# Side-Chain Replacements in a Minibinder for a Carboxymuconolactone Decarboxylase Family Protein

The target is a bacterial protein of the carboxymuconolactone decarboxylase family. Its binding site is mostly helical, combining nonpolar side chains near the N-terminus with a polar surface rich in lysine and arginine.

Target sequence: MYLPKHFQNFKKKFPAVHASYEQLAKSCRDYGPLDQKTQDLVKLGIAIGQNSKGGVMSNARKAMASGATADDIHHAILLSLTTVGFPAMIAAMGWVDEVLEKNQD

Starting minibinder, 80 residues: SKERHKEVVEFFKEVAEFLAEEFKNDKEKMAIVEEARKLIEKYEKEGKDSIKNKILTLFDLLLEEQPQSMADEIDAVVNN

All structures and outcomes here are computed predictions, plausible but untested by experiment. Each trial makes replacements in the parent sequence, meaning the best binder design so far.

## Trial 1: N53V/D75S

In binder helix 3, Asn53 hydrogen-bonds to target Asn103 and the Val99 backbone. In helix 4, Asp75 forms a salt bridge with target Lys53. Is N53V/D75S at least as good as the starting design?

Yes, it is predicted to surpass it, and it becomes the parent sequence. Val53 rests against target Arg61, Lys102 and Asn103, while Ser75 only grazes target Gly54 and Met57. Valine may suit the hydrocarbon stems of those long basic side chains, though either replacement could be responsible.

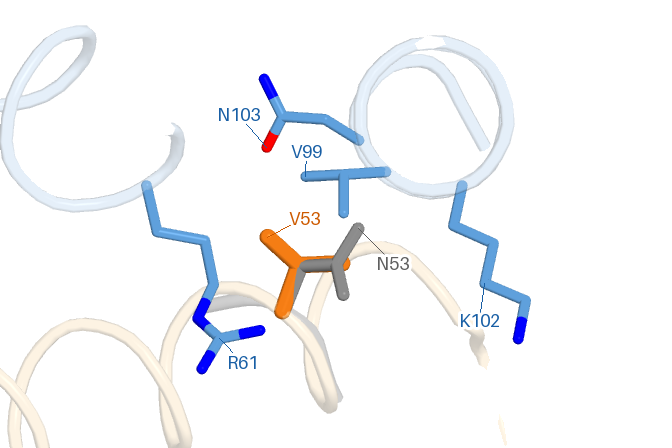
N53V beside target Arg61, Val99, Lys102 and Asn103, with the old side chain gray, the new one orange and target residues blue. Only one of the repeated predictions is pictured each time, with dashes for its possible hydrogen bonds; only those that persist from model to model count as bonds in the text.

## Trial 2: Q66F

Binder loop residue Gln66 hydrogen-bonds to target His18 and Glu22. Is Q66F going to bind worse?

No, predicted binding is about equal, and the parent sequence stays. Phe66 lies against target Phe7, so aromatic contact may offset the lost hydrogen bonds.

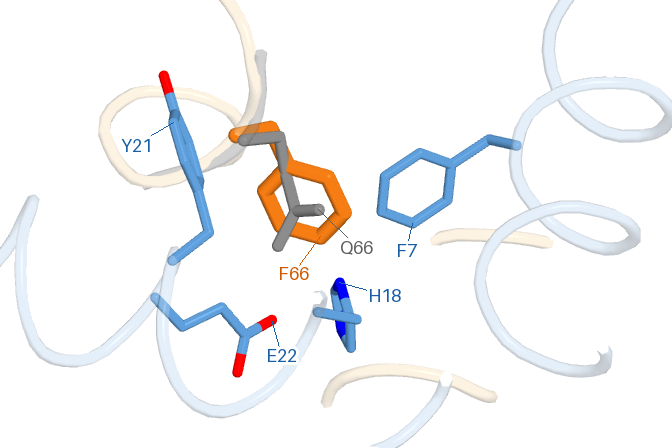
Q66F with target Phe7, His18, Tyr21 and Glu22.

## Trial 3: P67M

Pro67, in the same binder loop, sits against target Tyr21. How would P67M change the interaction?

It is predicted to weaken it greatly and is discarded. No reliable bound arrangement emerges, so new contacts are unknown. Proline's ring restricts the backbone and may hold the loop in a shape that fits.

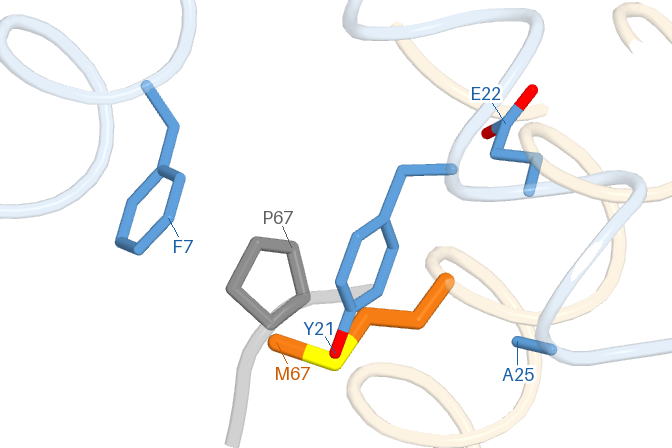
P67M overlaid on the parent's pose, near target Phe7, Tyr21, Glu22 and Ala25.

## Trial 4: E22D/I74M

Binder Glu22, in helix 1, pairs with target Lys11, while Ile74 in helix 4 contacts target Leu3. Is E22D/I74M an improvement or a regression?

A predicted regression, so neither replacement is kept. Asp22 retains the salt bridge, but Met74 finds no lasting contact. Losing the nonpolar contact with target Leu3 is a plausible cause, though it is not isolated here.

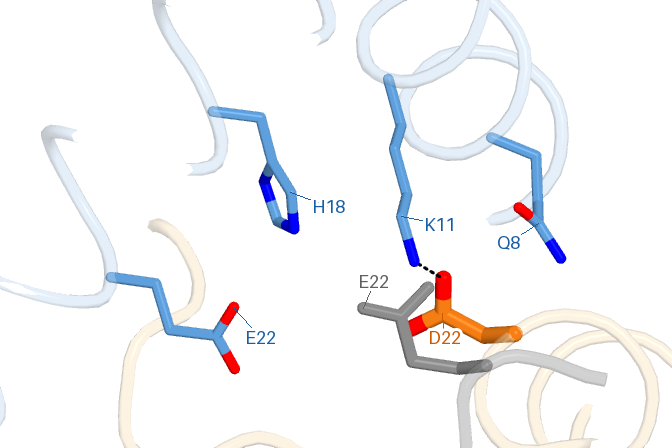
E22D with target Gln8, Lys11, His18 and Glu22.

## Trial 5: F18S

Phe18, in binder helix 1, covers target Pro4, Phe7 and Gln8. Does F18S clear the bar set by the parent sequence?

Yes, it matches it in the prediction, but is not adopted. Ser18 hydrogen-bonds to target Gln8, perhaps compensating for the missing ring.

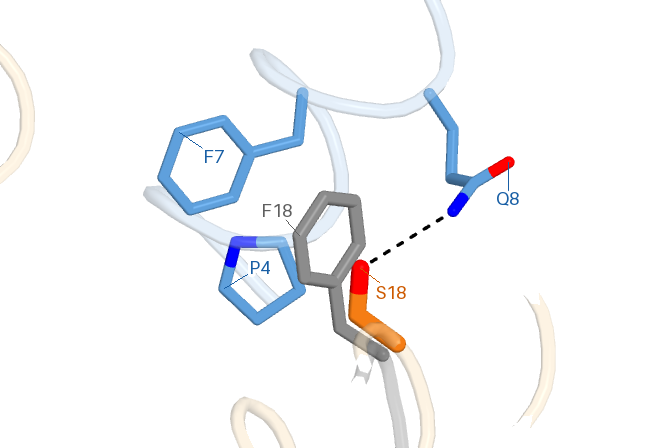
F18S with target Pro4, Phe7 and Gln8.

## Trial 6: D60H/M70I/A71Q

Binder Asp60, in helix 3, hydrogen-bonds to target Ser58 and forms a salt bridge with Arg61. In helix 4, Met70 contacts target Leu3 and Phe7, and Ala71 brushes target Ser58. Will D60H/M70I/A71Q bind worse?

Yes, predicted binding is far worse, and the variant is dropped. It has no dependable pose. Losing the aspartate's charge or crowding the interface could contribute, but the three effects cannot be separated.

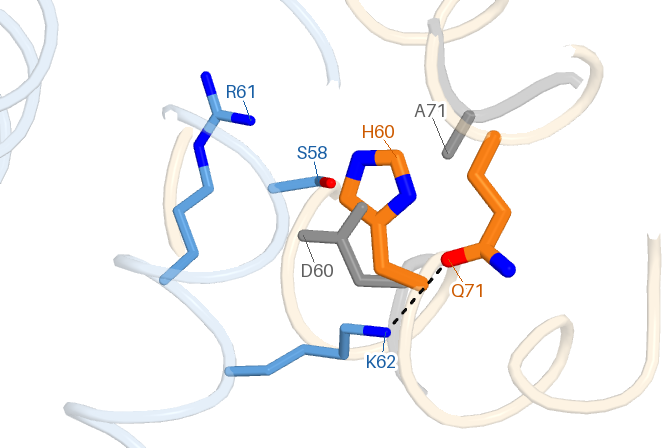
D60H and A71Q with target Ser58, Arg61 and Lys62.

## Trial 7: D72A

Asp72, in binder helix 4, hydrogen-bonds to target Ser52 and the Gly55 backbone, and touches Gly54. What would D72A do to the interaction?

It is expected to strengthen it, and it is carried forward. Ala72 keeps only the target Gly54 contact, and binder Ser75 now settles there too. Alanine favors helices and avoids the cost of stripping water from a charge, which may outweigh the lost bonds.

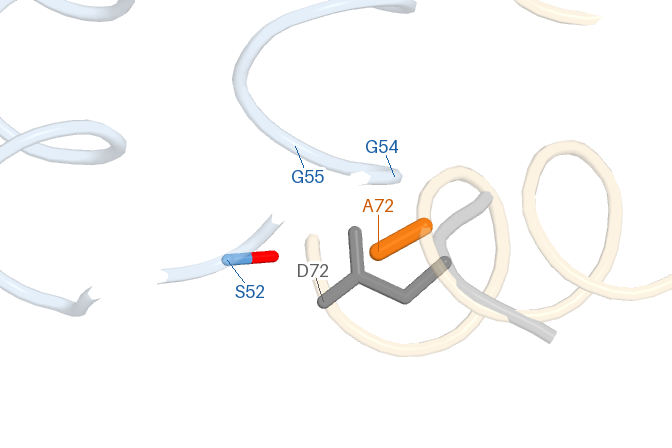
D72A with target Ser52, Gly54 and Gly55.

## Trial 8: D49G

Asp49, in binder helix 3, touches target Lys102 and makes a backbone hydrogen bond to the similarly charged target Asp105. Is D49G a step forward or back?

Neither: it is predicted to perform on par, leaving the parent sequence unchanged. Gly49 preserves the backbone bond, suggesting that the side chain adds little overall.

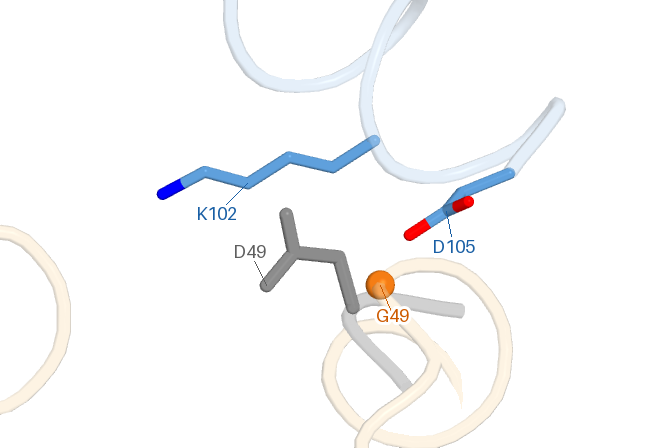
D49G with target Lys102 and Asp105.

## Trial 9: E64D/Q66I

In the binder loop, Glu64 pairs with target Arg29 and hydrogen-bonds to Gln36, while binder Gln66 bonds to target His18 and Glu22. Does E64D/Q66I at least match the parent sequence?

No, it is predicted to fall far short and is set aside. Asp64 forms salt bridges with target Arg29 and Lys62, but Ile66 scarcely reaches target Tyr21. Unlike phenylalanine earlier, isoleucine may give up the hydrogen bonds without useful packing in return, although neither replacement is tested alone.

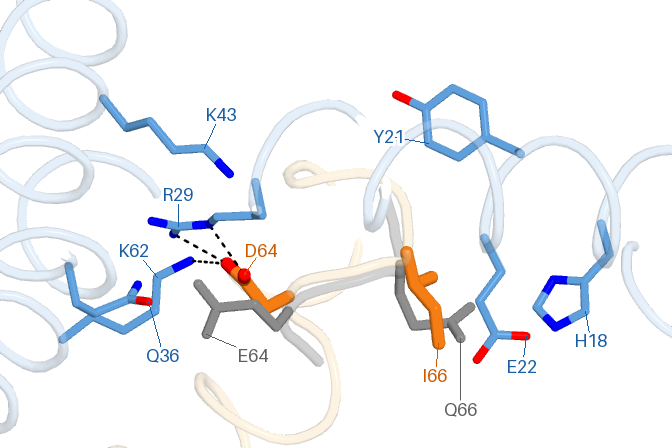
E64D/Q66I with target His18, Tyr21, Glu22, Arg29, Gln36 and Lys62.

## Trial 10: M70G

Met70, in binder helix 4, leans on target Phe7. Is M70G going to bind worse?

Yes, modelled binding is worse, so methionine stays. Gly70 hardly meets target Phe7, and binder Phe18 loses contact with target Pro4. Glycine probably leaves a nonpolar gap and may loosen the helix.

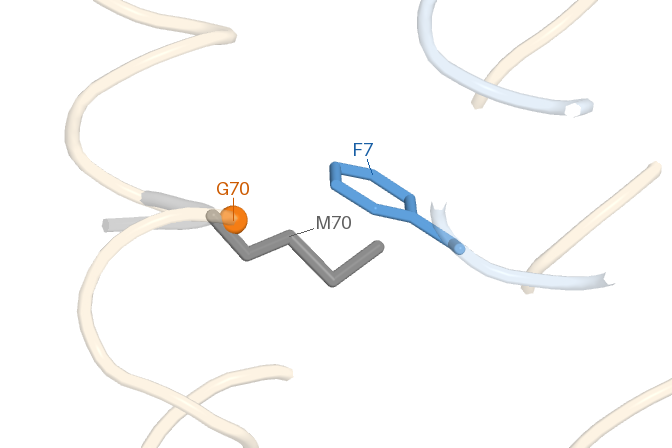
M70G with target Phe7.

## Trial 11: E22N/D60N/Q66N

Binder Glu22 and Asp60 form salt bridges with target Lys11 and Arg61, respectively, and loop residue Gln66 bonds to target His18 and Glu22. How would E22N/D60N/Q66N affect the interaction?

It is predicted to weaken it sharply and is not kept. No trustworthy complex results. Asparagine can hydrogen-bond but has no charge, so forfeiting the salt bridges is one possible explanation.

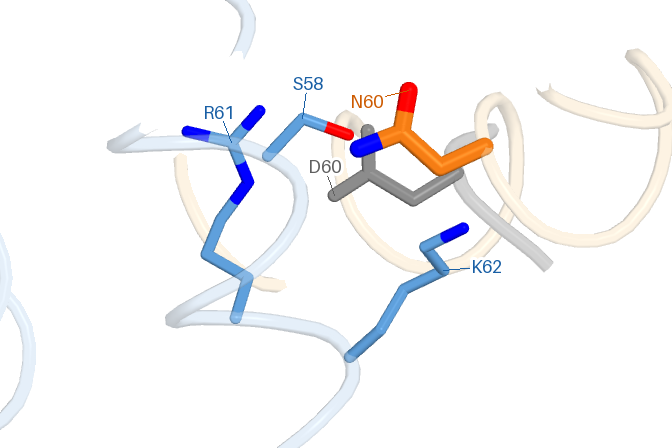
D60N overlaid on the parent's pose, near target Ser58, Arg61 and Lys62.

## Trial 12: E64D/E65T/A76N

In the binder loop, Glu64 engages target Arg29 and Gln36, and Glu65 lies against target Ala25 and Lys26. Ala76, in helix 4, skims target Gly54. Is E64D/E65T/A76N an improvement or a regression?

A predicted improvement, and all three join the parent sequence. Asp64 bridges target Arg29 and Lys62, Thr65 preserves its predecessor's packing, and Asn76 hydrogen-bonds to the target Gly54 backbone. The added polar pairings may help, but no single replacement can be credited. Asp64's presence here also casts more suspicion on Ile66 in trial 9.

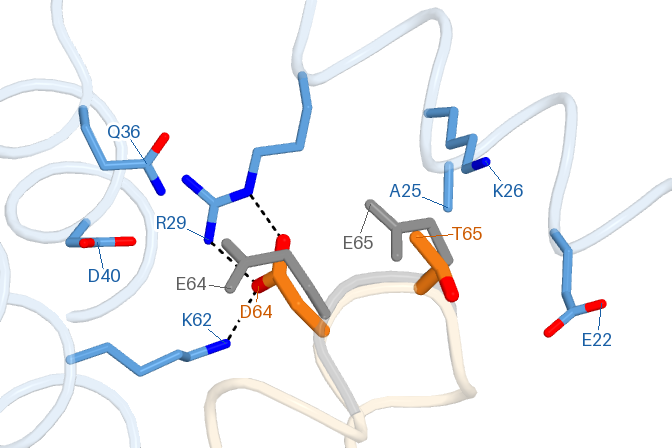
E64D and E65T with target Glu22, Ala25, Lys26, Arg29, Gln36, Asp40 and Lys62.

## Trial 13: K52E

Lys52, in binder helix 3, sits near target Lys102, another positive charge. Is K52E at least as good as the parent sequence?

Yes, it is predicted to surpass it and is carried forward. Glu52 forms a salt bridge with target Lys102, probably turning repulsion into attraction.

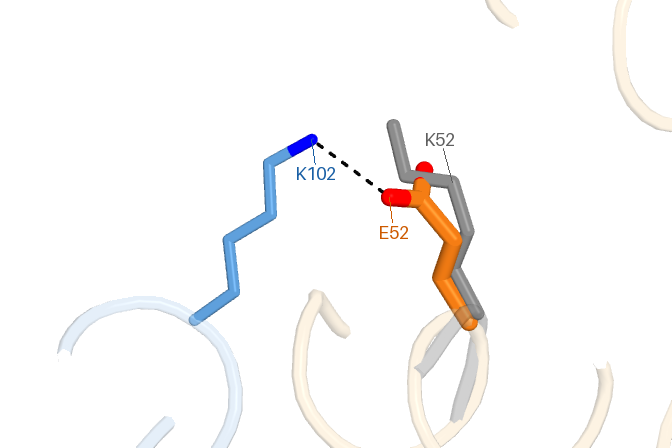
K52E with target Lys102.

## Trial 14: I74A

Ile74, in binder helix 4, rests on target Leu3. Will I74A bind worse?

Yes, far worse by prediction, so isoleucine stays. The variant cannot be placed reliably. Alanine is probably too small to supply isoleucine's packing, whether against the target or within the binder.

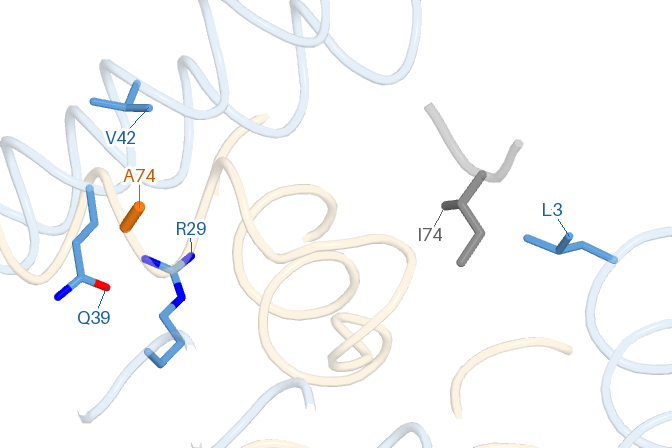
I74A overlaid on the parent's pose, with target Leu3, Arg29, Gln39 and Val42.

## Trial 15: S50N/L56V/D60G

Along binder helix 3, Ser50 bonds to the backbone of target Lys102 and Asp105, Leu56 touches target Arg61, and Asp60 engages target Ser58, Arg61 and Lys62. How would S50N/L56V/D60G change the interaction?

It is expected to weaken it severely and is dropped. Without a credible pose the cause is uncertain, although glycine both removes the acidic group and tends to destabilize helices.

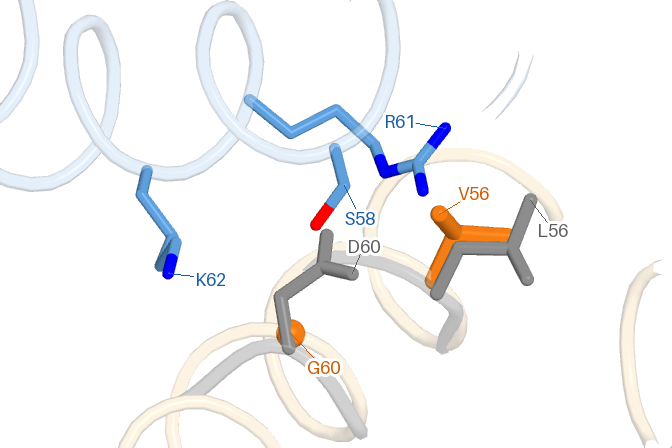
D60G and L56V overlaid on the parent's pose, near target Ser58, Arg61 and Lys62.

## Trial 16: T65H/A72Q

Binder loop residue Thr65 contacts target Ala25 and Lys26 and now hydrogen-bonds to target Glu22. Ala72, in helix 4, meets target Gly54. Is T65H/A72Q an improvement or a regression?

A large predicted regression, so the parent sequence stands. The bound arrangement is unresolved. Both replacements add bulk, and either could crowd a close-fitting surface.

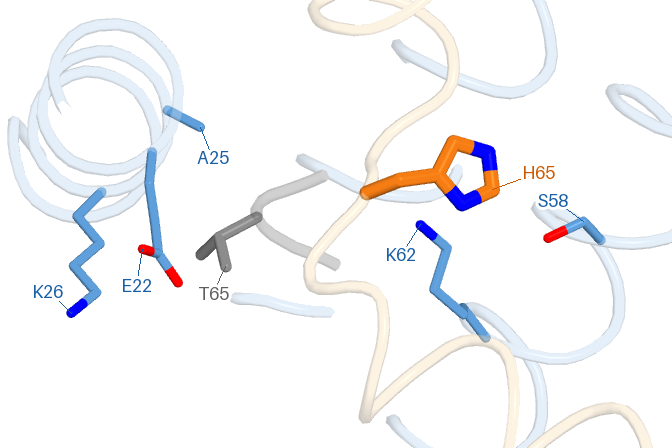
T65H overlaid on the parent's pose, with target Glu22, Ala25, Lys26, Ser58 and Lys62.

## Trial 17: T57E/I74Y

Thr57, in binder helix 3, lightly touches target Arg61 and Ala65, while Ile74 in helix 4 contacts target Leu3. Does T57E/I74Y measure up to the parent sequence?

No, its predicted binding falls far short, and it is discarded. No convincing pose is available to explain why. Tyrosine may fit poorly in isoleucine's space, consistent with the other replacements there, but Glu57 could also contribute.

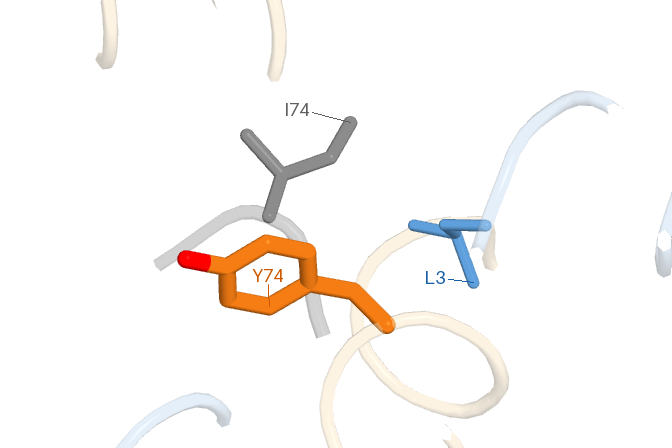
I74Y overlaid on the parent's pose, near target Leu3.

## Trial 18: D60Y

Binder Asp60, in helix 3, bonds to target Ser58, pairs with Arg61 and lies against Lys62. Is D60Y going to bind worse?

Yes, computed binding is far worse, and aspartate stays. No reliable complex emerges. A small acid probably suits this basic patch: every variant lacking it fares far worse, though only this one isolates the position.

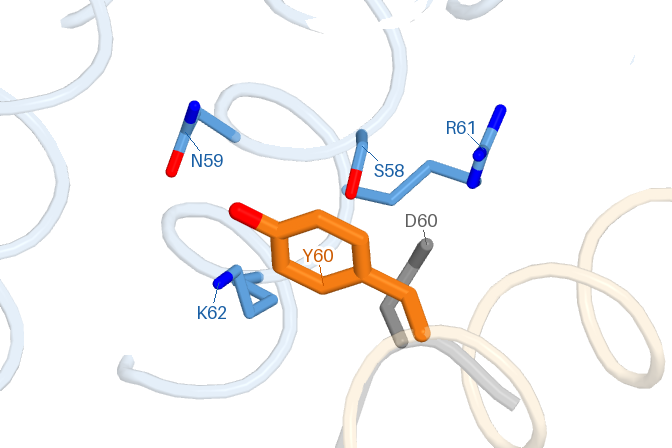
D60Y overlaid on the parent's pose, near target Ser58, Asn59, Arg61 and Lys62.

## What this target wants from a binder

The best design comes from trial 13 and carries K52E/N53V/E64D/E65T/D72A/D75S/A76N. It is predicted to bind far better than the starting design, with a confidently modelled interface.

Final sequence: SKERHKEVVEFFKEVAEFLAEEFKNDKEKMAIVEEARKLIEKYEKEGKDSIEVKILTLFDLLLDTQPQSMAAEISNVVNN

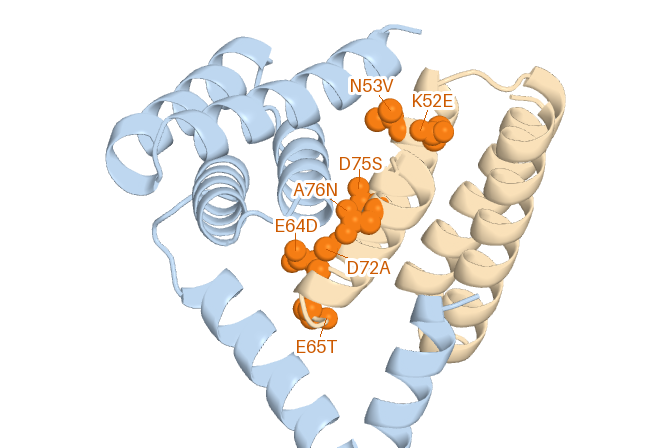
The final complex, with the target pale blue, the binder pale orange and side chains that differ from the start as orange spheres.

The predictions favor acidic side chains facing several of the target's positive charges, most clearly binder Asp60 at target Arg61 and binder Glu52 at target Lys102. They also favor nonpolar packing by binder Pro67, Met70 and Ile74 against target Tyr21, Phe7 and Leu3, respectively, and a small, uncharged residue at binder position 72 beside target Gly54.

Binder Val53 with Ser75, and Asp64 with Thr65 and Asn76, are supported only as groups. Binder positions 18, 49 and 66 tolerate serine, glycine and phenylalanine, respectively.

The predictions argue against replacing binder Asp60 or Pro67, trimming Met70 or Ile74, enlarging positions 65 and 72 together, or placing lysine at position 52 opposite the target's own lysine.